The chemical problem at this site is how to cover greasy side chains while accommodating the charges lying between them. The target is a BTB domain-containing protein from an unclassified member of the Closterium peracerosum-strigosum-littorale complex, and the site is a mostly helical surface where methionines and aromatic rings sit among basic and acidic residues.

Target sequence: MFSSGFQEERSRLVQIQDMDRATLKLLLAFMYSGVLDMTSAKSRELELLNAADKYGVEELKQYLELPLCALLSTVNAFELLRASERHDVPHLKEASVEHIIHKMDREESAIILKEMMFGDDMTERVLAGTIMERLWLSKP

Starting minibinder, 63 residues: DLSEEEEEELVKRSAKVAIEIYKEELKYVKDEKDRKIIKELMVMFAKFYDPDGDIDVEEILKI

Co-folded model of the target and the binder:
């Protein structure tokens, strides 16, 4: 029993080694205090989202959705869509889809969608399918 | 700079090409979860982007 708990703690420590120290500090501070220092988190939102998801800190995932939605632009909308699917953050996913459909140039988004649909990555295909379905449903 | 009609045709054409790629791929894909996903995408693309009915949805479901 005691050795079993010790073994699991060592396994968690090994997992932590693949995260930089600043991101780890922010994750631990949030777990302790429930507050994220937004100045320190700037430019680390995606890294924190990945860490929060990996370690099951769902409250931090939800906390990060609004800042990530505020970062949406034509340049990063597909990146944020992918991150939102990867990390199961549905509000960011919805905001990303809406941005792609209503804010992006259709020719530019169609090129990216074609690459996603024609490739062999099933997650990419499903994401493209989501956009294609909503594009159809958004027609007047 | 594409007109609204040209943009719709680009998307429609891409959906139809994807259906043909997926149909060929189904000959080799054995994992049932993957096959289900591929078929669901093909059916949805045909439903929305093949209004002339060139693609037989019932045939897709048999693959």
């Amino acid at each position: 029993m005691f050795s079993s708990g010790f073994q699991e703690e060592r396994s968690r420590l090994v997992q932590i080694q693949d995260m930089d120290r600043a991101t780890l500090k922010l994750l631990l501070a949030f777990m302790y205090s429930g507050v994220l220092d937004m100045t320190s988190a700037k430019s680390r939102e995606l890294e924190l989202l990945n860490a929060a998801d990996k370690y099951g800190v769902e409250e931090l995932k939800q906390y990060l959705e609004l800042p990530l939605c505020a970062l949406l632009s034509t340049v990063n909308a597909f990146e944020l869509l992918r991150a939102s699917e990867r990390h199961d953050v549905p509000h960011l996913k919805e905001a990303s889809v809406e941005h792609i459909i209503h804010k992006m140039d259709r020719e530019e988004s169609a090129i990216i969608l074609k690459e996603m649909m024609f490739g062999d990555d099933m997650t990419e295909r499903v994401l493209a399918g989501t956009i294609m379905e909503r594009l159809w449903l958004s027609k007047p | 700079d594409l007109s609204e009609e040209e943009e719709e045709e680009l998307v429609k054409r891409s959906a139809k090409v994807a259906i043909e790629i997926y149909k060929e791929e189904l000959k080799y894909v054995k994992d049932e979860k993957d096959r289900k996903i591929i078929k669901e995408l093909m059916v949805m693309f045909a439903k929305f982007y093949d209004p002339d009915g060139d693609i037989d949805v019932e045939e897709i479901l048999k693959i």

All structures and outcomes here are computed, and none has been checked by experiment. Residues numbered above 100 belong to the target, and the others mentioned belong to the binder. Each mutant is made from the baseline, the best design so far, and compared with it.

## Ala18Gly + Leu41Val

Ala18, on the binder's first helix, rests against the target's Met117 and Phe118, while Leu41, on the second, lies against Arg125. Predicted binding under Ala18Gly + Leu41Val is impaired, and the starting design remains the baseline. The mutant has no reliable pose. Both replacements remove nonpolar surface, and glycine tends to loosen a helix, so either could be responsible.

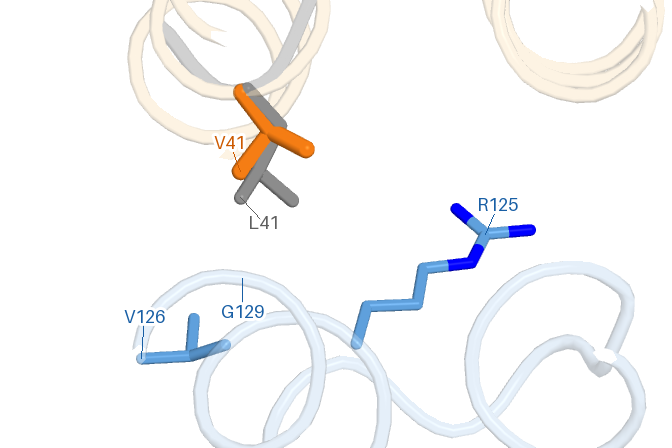
Leu41Val laid onto the baseline pose, with the old side chain gray, the new one orange, and target residues Arg125, Val126 and Gly129 blue. These views use one predicted model apiece and draw its polar contacts as dashes; the description keeps to bonds found in a majority of the models.

## Glu25Trp + Met44His

Glu25 forms a salt bridge with Arg125, and Met44 lies across Gly129 and Glu133. The calculations indicate that Glu25Trp + Met44His disfavors complex formation, so neither replacement is kept. The complex cannot be placed with confidence, but losing a charge partner and exchanging a flexible chain for a polar ring are both plausible costs.

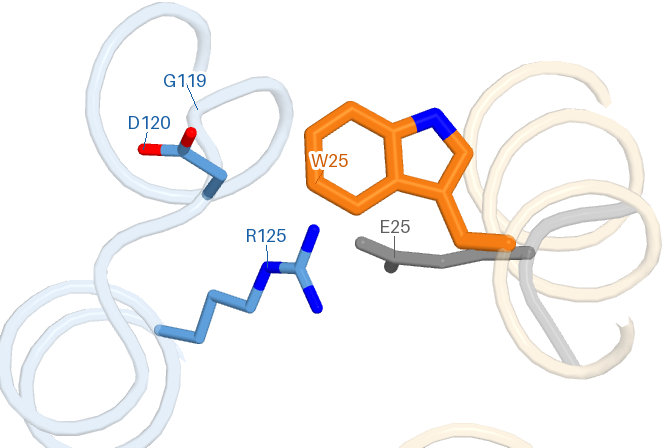
Glu25Trp superimposed on the baseline pose, with the target's Gly119, Asp120 and Arg125.

## Val17Glu + Ile21Lys

Val17 and Ile21, a turn apart on the first helix, both touch Phe118. The Val17Glu + Ile21Lys mutant looks like a large improvement in the prediction and becomes the baseline. Both new side chains still meet Phe118, and Glu17 adds a salt bridge to Lys114. Long charged residues can lay their carbon stems on a ring while their tips reach beyond it. The bridge probably helps, whereas Lys21 sits near the like charge of Arg125, but their contributions cannot be separated.

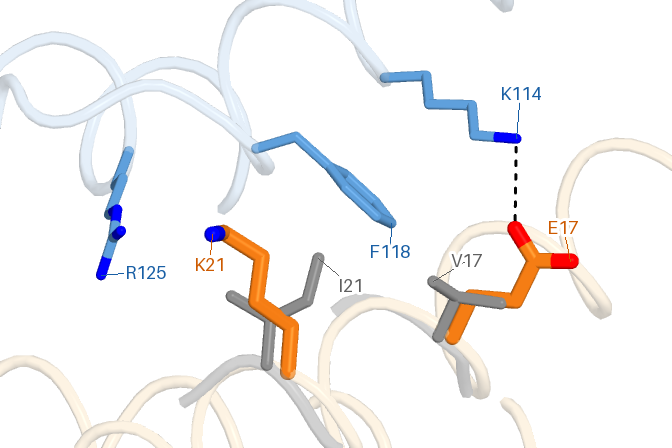
Val17Glu and Ile21Lys beside the target's Lys114, Phe118 and Arg125.

## Phe45Leu + Phe48Leu

On the second helix, Phe45 covers Met117, Gly129 and Met132, and Phe48 meets Glu133 and Trp136. The computed binding outlook for Phe45Leu + Phe48Leu is strongly negative, and the baseline stands. Leu48 keeps its predecessor's partners, but Leu45 reaches only Met132. The likelier trouble is therefore at 45, where leucine seems too small to span the patch.

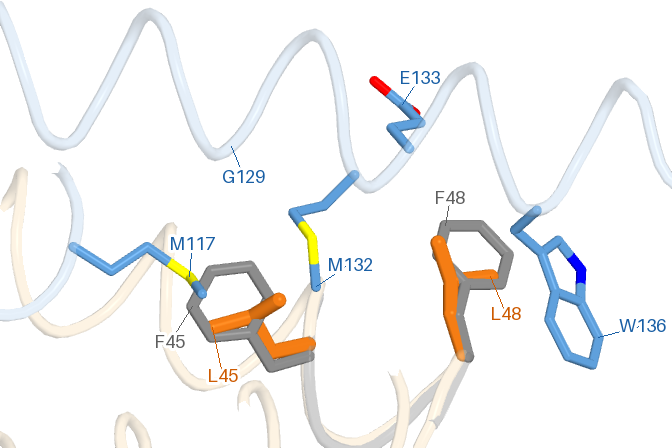
Phe45Leu and Phe48Leu with the target's Met117, Gly129, Met132, Glu133 and Trp136.

## Glu17Gln + Tyr49Ala

Glu17 pairs with Lys114 and touches Phe118; Tyr49 lies against Met132 and Trp136 and hydrogen-bonds to the Met132 backbone. Glu17Gln + Tyr49Ala greatly weakens predicted binding and is discarded. Gln17 retains Phe118 without the salt bridge, and Ala49 makes no lasting contact. Other contacts rearrange, including a new bridge from Lys21 to Asp120, apparently without making up for the missing charge and ring.

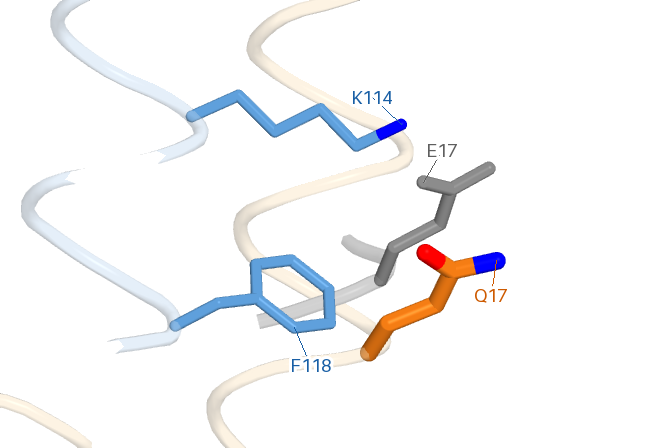
Glu17Gln next to the target's Lys114 and Phe118.

## Ala18Val

Ala18 presents just a methyl group to Met117 and Phe118. Modelled binding under Ala18Val is severely impaired, so alanine stays. Valine touches the same residues, but farther along the helix Leu10 loses Ala110. The branched side chain may be wedging the helix away from the target.

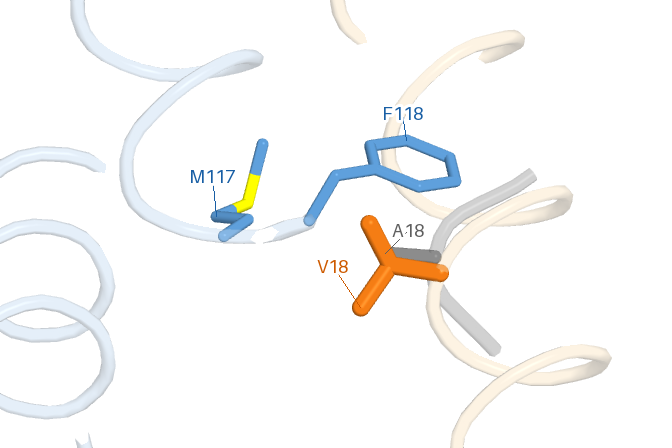
Ala18Val against the target's Met117 and Phe118.

## Val11Phe + Tyr49Val

Val11 and Tyr49 approach Met132 from different helices, with the tyrosine also bonding to its backbone and touching Trp136. By calculation, Val11Phe + Tyr49Val strongly disfavors the complex, and the baseline is unchanged. No dependable pose emerges. Valine cannot supply the tyrosine's hydrogen bond, and phenylalanine may crowd position 11.

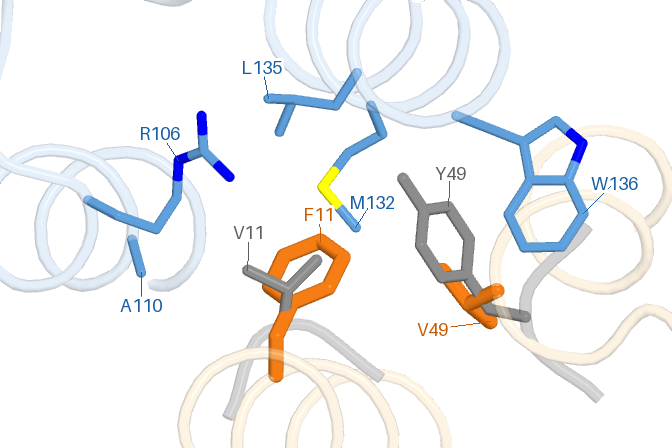
Val11Phe and Tyr49Val laid onto the baseline pose among the target's Arg106, Ala110, Met132, Leu135 and Trp136.

## Lys21Glu + Tyr22Trp

Lys21 touches Phe118 near Arg125, while Tyr22 lies against Met117 and Arg125 and hydrogen-bonds to the Met117 backbone. As modelled, Lys21Glu + Tyr22Trp looks like a long step backward and is dropped. Its placement is uncertain. An acid near Arg125 seems reasonable, so I suspect the bulkier tryptophan, which lacks the hydroxyl, though neither replacement is tested alone.

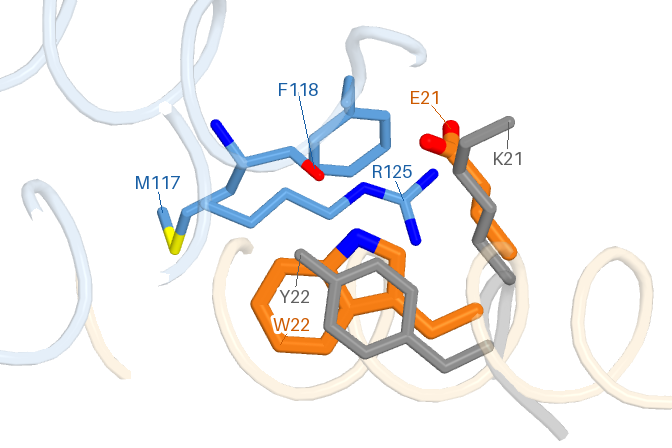
Lys21Glu and Tyr22Trp overlaid on the baseline pose, with the target's Met117, Phe118 and Arg125.

## Leu41Phe

Leu41 sits midway along the second helix, against Arg125. The predicted binding outlook for Leu41Phe is strongly negative, and leucine is retained. There is no trustworthy pose to inspect, but a rigid ring may not fit here. Valine also fared poorly, albeit alongside another replacement, which hints at a preference for leucine's shape.

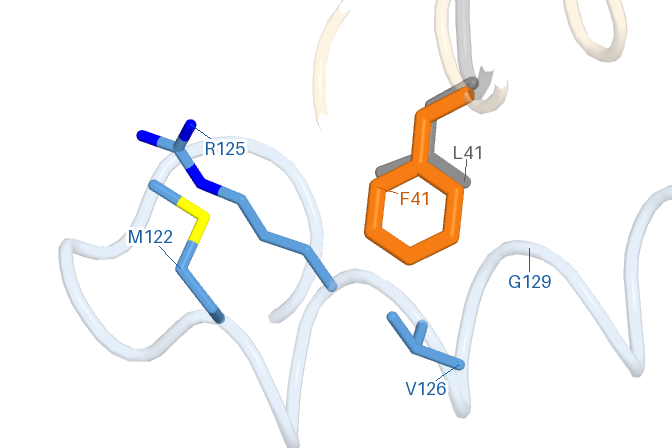
Leu41Phe placed on the baseline pose near the target's Met122, Arg125, Val126 and Gly129.

## Ala18Met + Phe48Met

Ala18 faces Met117 and Phe118, and Phe48 faces Glu133 and Trp136. Ala18Met + Phe48Met sharply weakens computed binding, so neither is adopted. The prediction settles on no clear arrangement. Crowding at 18 would agree with the valine result, although the change at 48 may also contribute.

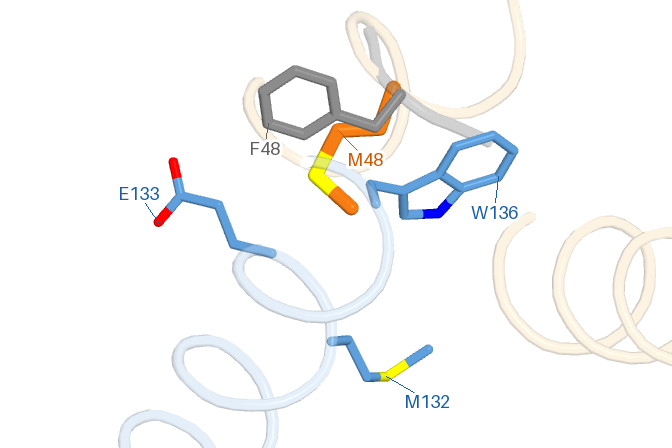
Phe48Met with the target's Met132, Glu133 and Trp136.

## Ala18Ile

Here isoleucine replaces the small alanine beside Met117 and Phe118. Expected binding under Ala18Ile is greatly impaired, and the baseline holds. Ile18 keeps both neighbors and Tyr22 gains a hydrogen bond to Arg125, but Leu10 loses Ala110 and Val11 loses Met132. As with valine, extra bulk here seems to unseat the earlier turns of the helix.

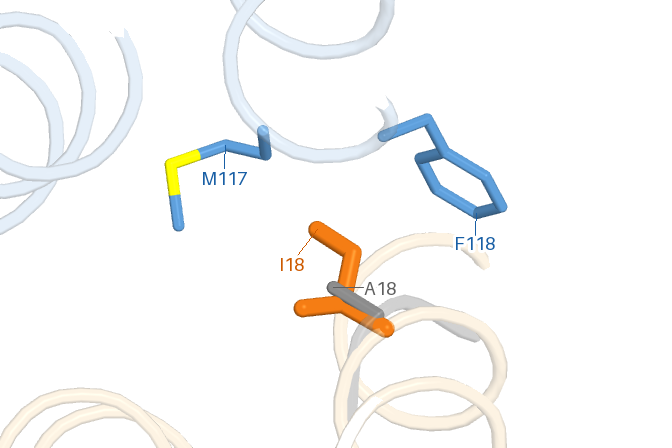
Ala18Ile beside the target's Met117 and Phe118.

## Glu25Val

Glu25 offers its carboxylate to Arg125. The calculations indicate that Glu25Val strongly disfavors complex formation, so glutamate stays. No convincing pose is found. This replacement stands alone, and loss of the salt bridge is the simplest explanation, though valine is also a poorer helix former.

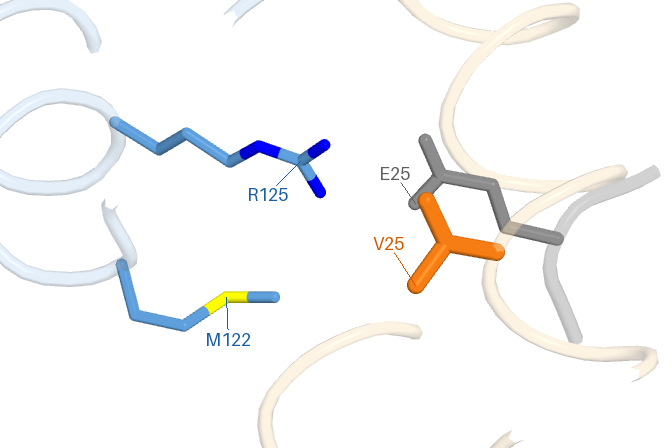
Glu25Val superimposed on the baseline pose, with the target's Met122 and Arg125.

## Phe48Ile

The ring of Phe48 leans on Glu133 and Trp136. Frankly, the Phe48Ile mutant looks like a major setback in the prediction, and it is set aside. Ile48 keeps those partners, but neighboring Tyr49 loses Trp136. Branching close to the backbone may disturb how this turn fits against the tryptophan.

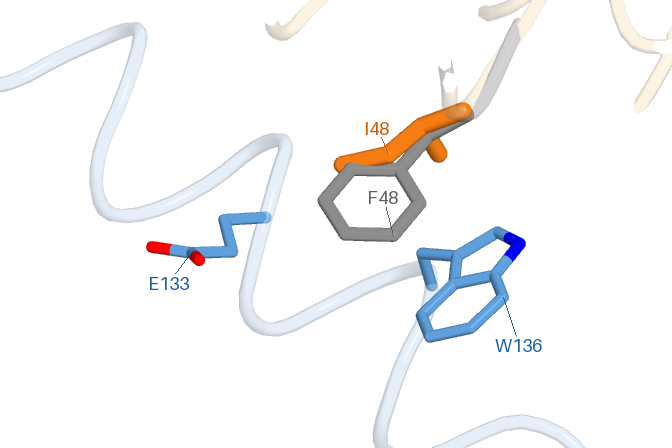
Phe48Ile against the target's Glu133 and Trp136.

## Ser14Asp + Phe48Leu

Ser14, on the first helix, touches Lys114, and Phe48 contacts Glu133 and Trp136. The computed binding outlook for Ser14Asp + Phe48Leu is positive, and both replacements enter the baseline. Asp14 forms a salt bridge with Lys114, while Leu48 settles against Met132, Trp136 and Leu137. Elsewhere, Glu4 pairs with Lys139 and Glu7 with Arg106, as Leu2 leaves Glu107 and Leu10 leaves Ala110.

Another acid at Lys114 is an attractive explanation, but neither replacement is isolated. Leucine is evidently acceptable at 48 in this setting, which adds to the suspicion that Phe45Leu hurt the earlier double leucine mutant.

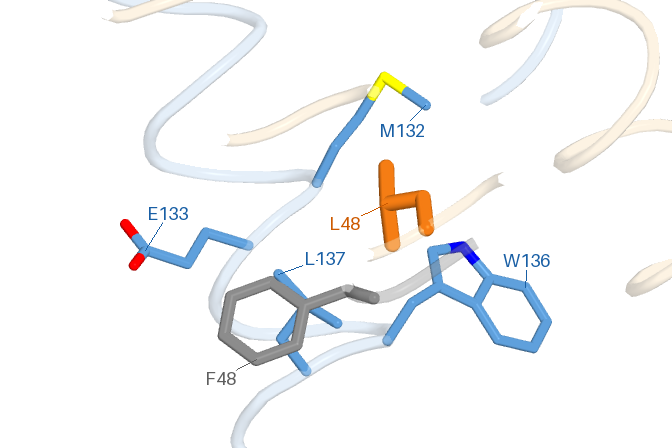
Phe48Leu among the target's Met132, Glu133, Trp136 and Leu137.

## Glu25Gln + Phe45Ile

In this baseline, Glu25 pairs with Arg125 close to the like charge of Asp120, and Phe45 touches Met117. Glu25Gln + Phe45Ile greatly weakens predicted binding and is not kept. The pose is unresolved. Any relief from Asp120 is presumably outweighed by losing the bridge, the ring or both.

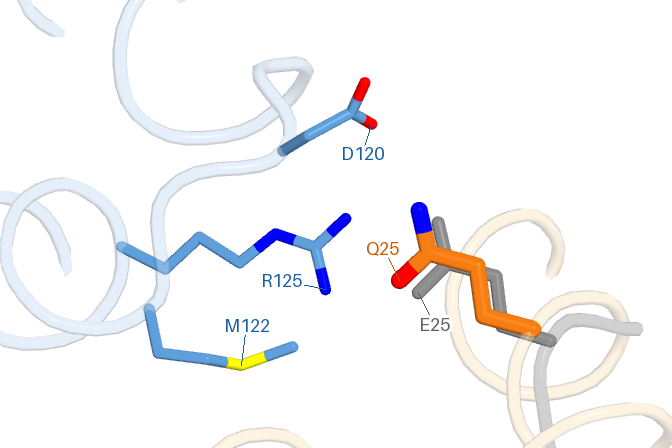
Glu25Gln laid onto the baseline pose near the target's Asp120, Met122 and Arg125.

## Lys21Met + Ile38Val

Lys21 lies on Phe118 near Arg125, and Ile38, on the second helix, touches Met122. Modelled binding under Lys21Met + Ile38Val is severely impaired, leaving the baseline as it is. No reliable pose results, and the earlier contacts do not readily explain so large a loss from removing a like charge and a methyl group.

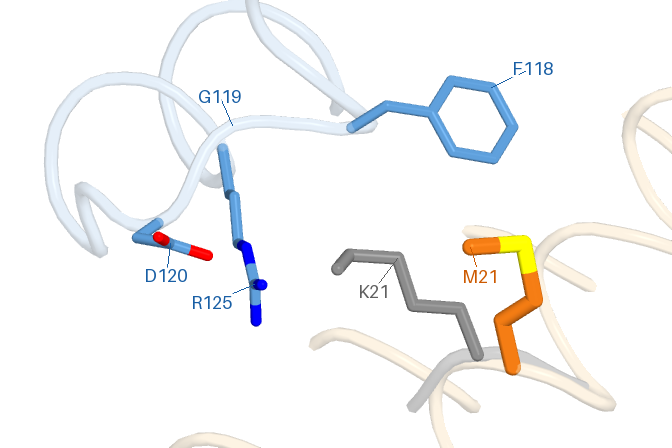
Lys21Met overlaid on the baseline pose, with the target's Phe118, Gly119, Asp120 and Arg125.

## Glu7Tyr

Glu7, early in the first helix, forms a salt bridge with Arg106 and touches Trp136. The calculations indicate that Glu7Tyr favors complex formation, and it joins the baseline. Tyr7 lies against Arg106, Ala110 and Leu135 and hydrogen-bonds to Ser109. The binder shifts, bringing Asp1 to the Arg106 backbone, while Glu4 loses Lys139 and both Glu8 and Val11 leave Trp136. A well-seated ring with a satisfied hydroxyl is probably worth more than the contacts surrendered.

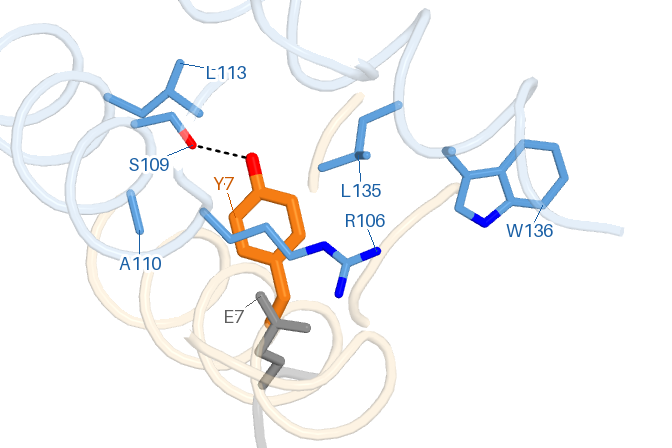
Glu7Tyr with the target's Arg106, Ser109, Ala110, Leu113, Leu135 and Trp136.

## Ile37Gly

Ile37, on the second helix, covers Met122 and Val126. As computed, the Ile37Gly mutant looks like a step backward, so isoleucine remains. Gly37 only grazes Met122. Leu41 picks up Met122 and Val126, but the bridge from Glu17 to Lys114 is among the contacts lost. Reduced nonpolar cover and a more flexible helix could both contribute.

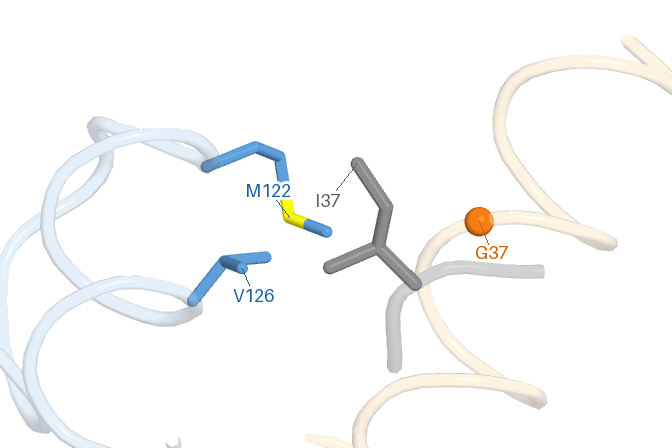
Ile37Gly beside the target's Met122 and Val126.

## What this target wants

The best design overall carries Glu7Tyr + Ser14Asp + Val17Glu + Ile21Lys + Phe48Leu. Its interface is modelled with confidence, and its predicted binding is far better than that of the start.

Final sequence: DLSEEEYEELVKRDAKEAIEKYKEELKYVKDEKDRKIIKELMVMFAKLYDPDGDIDVEEILKI

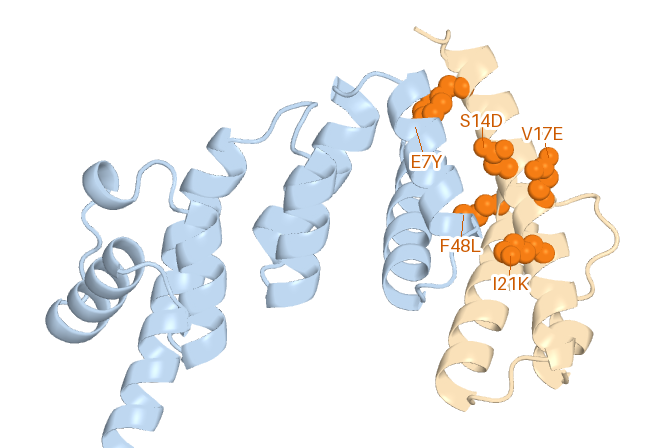
The whole final complex, with the target pale blue, the binder pale orange and side chains that differ from the start as orange spheres.

The predictions favor aromatic residues over the target's methionines: Phe45 spanning Met117, Gly129 and Met132, with Tyr22 and Tyr49 bonding to the backbones of Met117 and Met132, respectively. That reading rests on contacts and paired replacements, whereas the benefit of Tyr7, beside Ser109, is seen on its own. Aliphatic side chains appear to suit the flanks, with Ile37 and Ile38 at Met122, Leu41 along Arg125 and Leu48 at Trp136.

They also favor acids facing the target's basic residues, Asp14 and Glu17 at Lys114 and Glu25 at Arg125, with Glu17 and Lys21 also covering Phe118. Position 18 does best as alanine among the residues tried. The changes to avoid, on these predictions, are added bulk at 18 or 41, isoleucine at 48, glycine at 37, loss of the acid at 25, and loss of the ring at 45 or 49.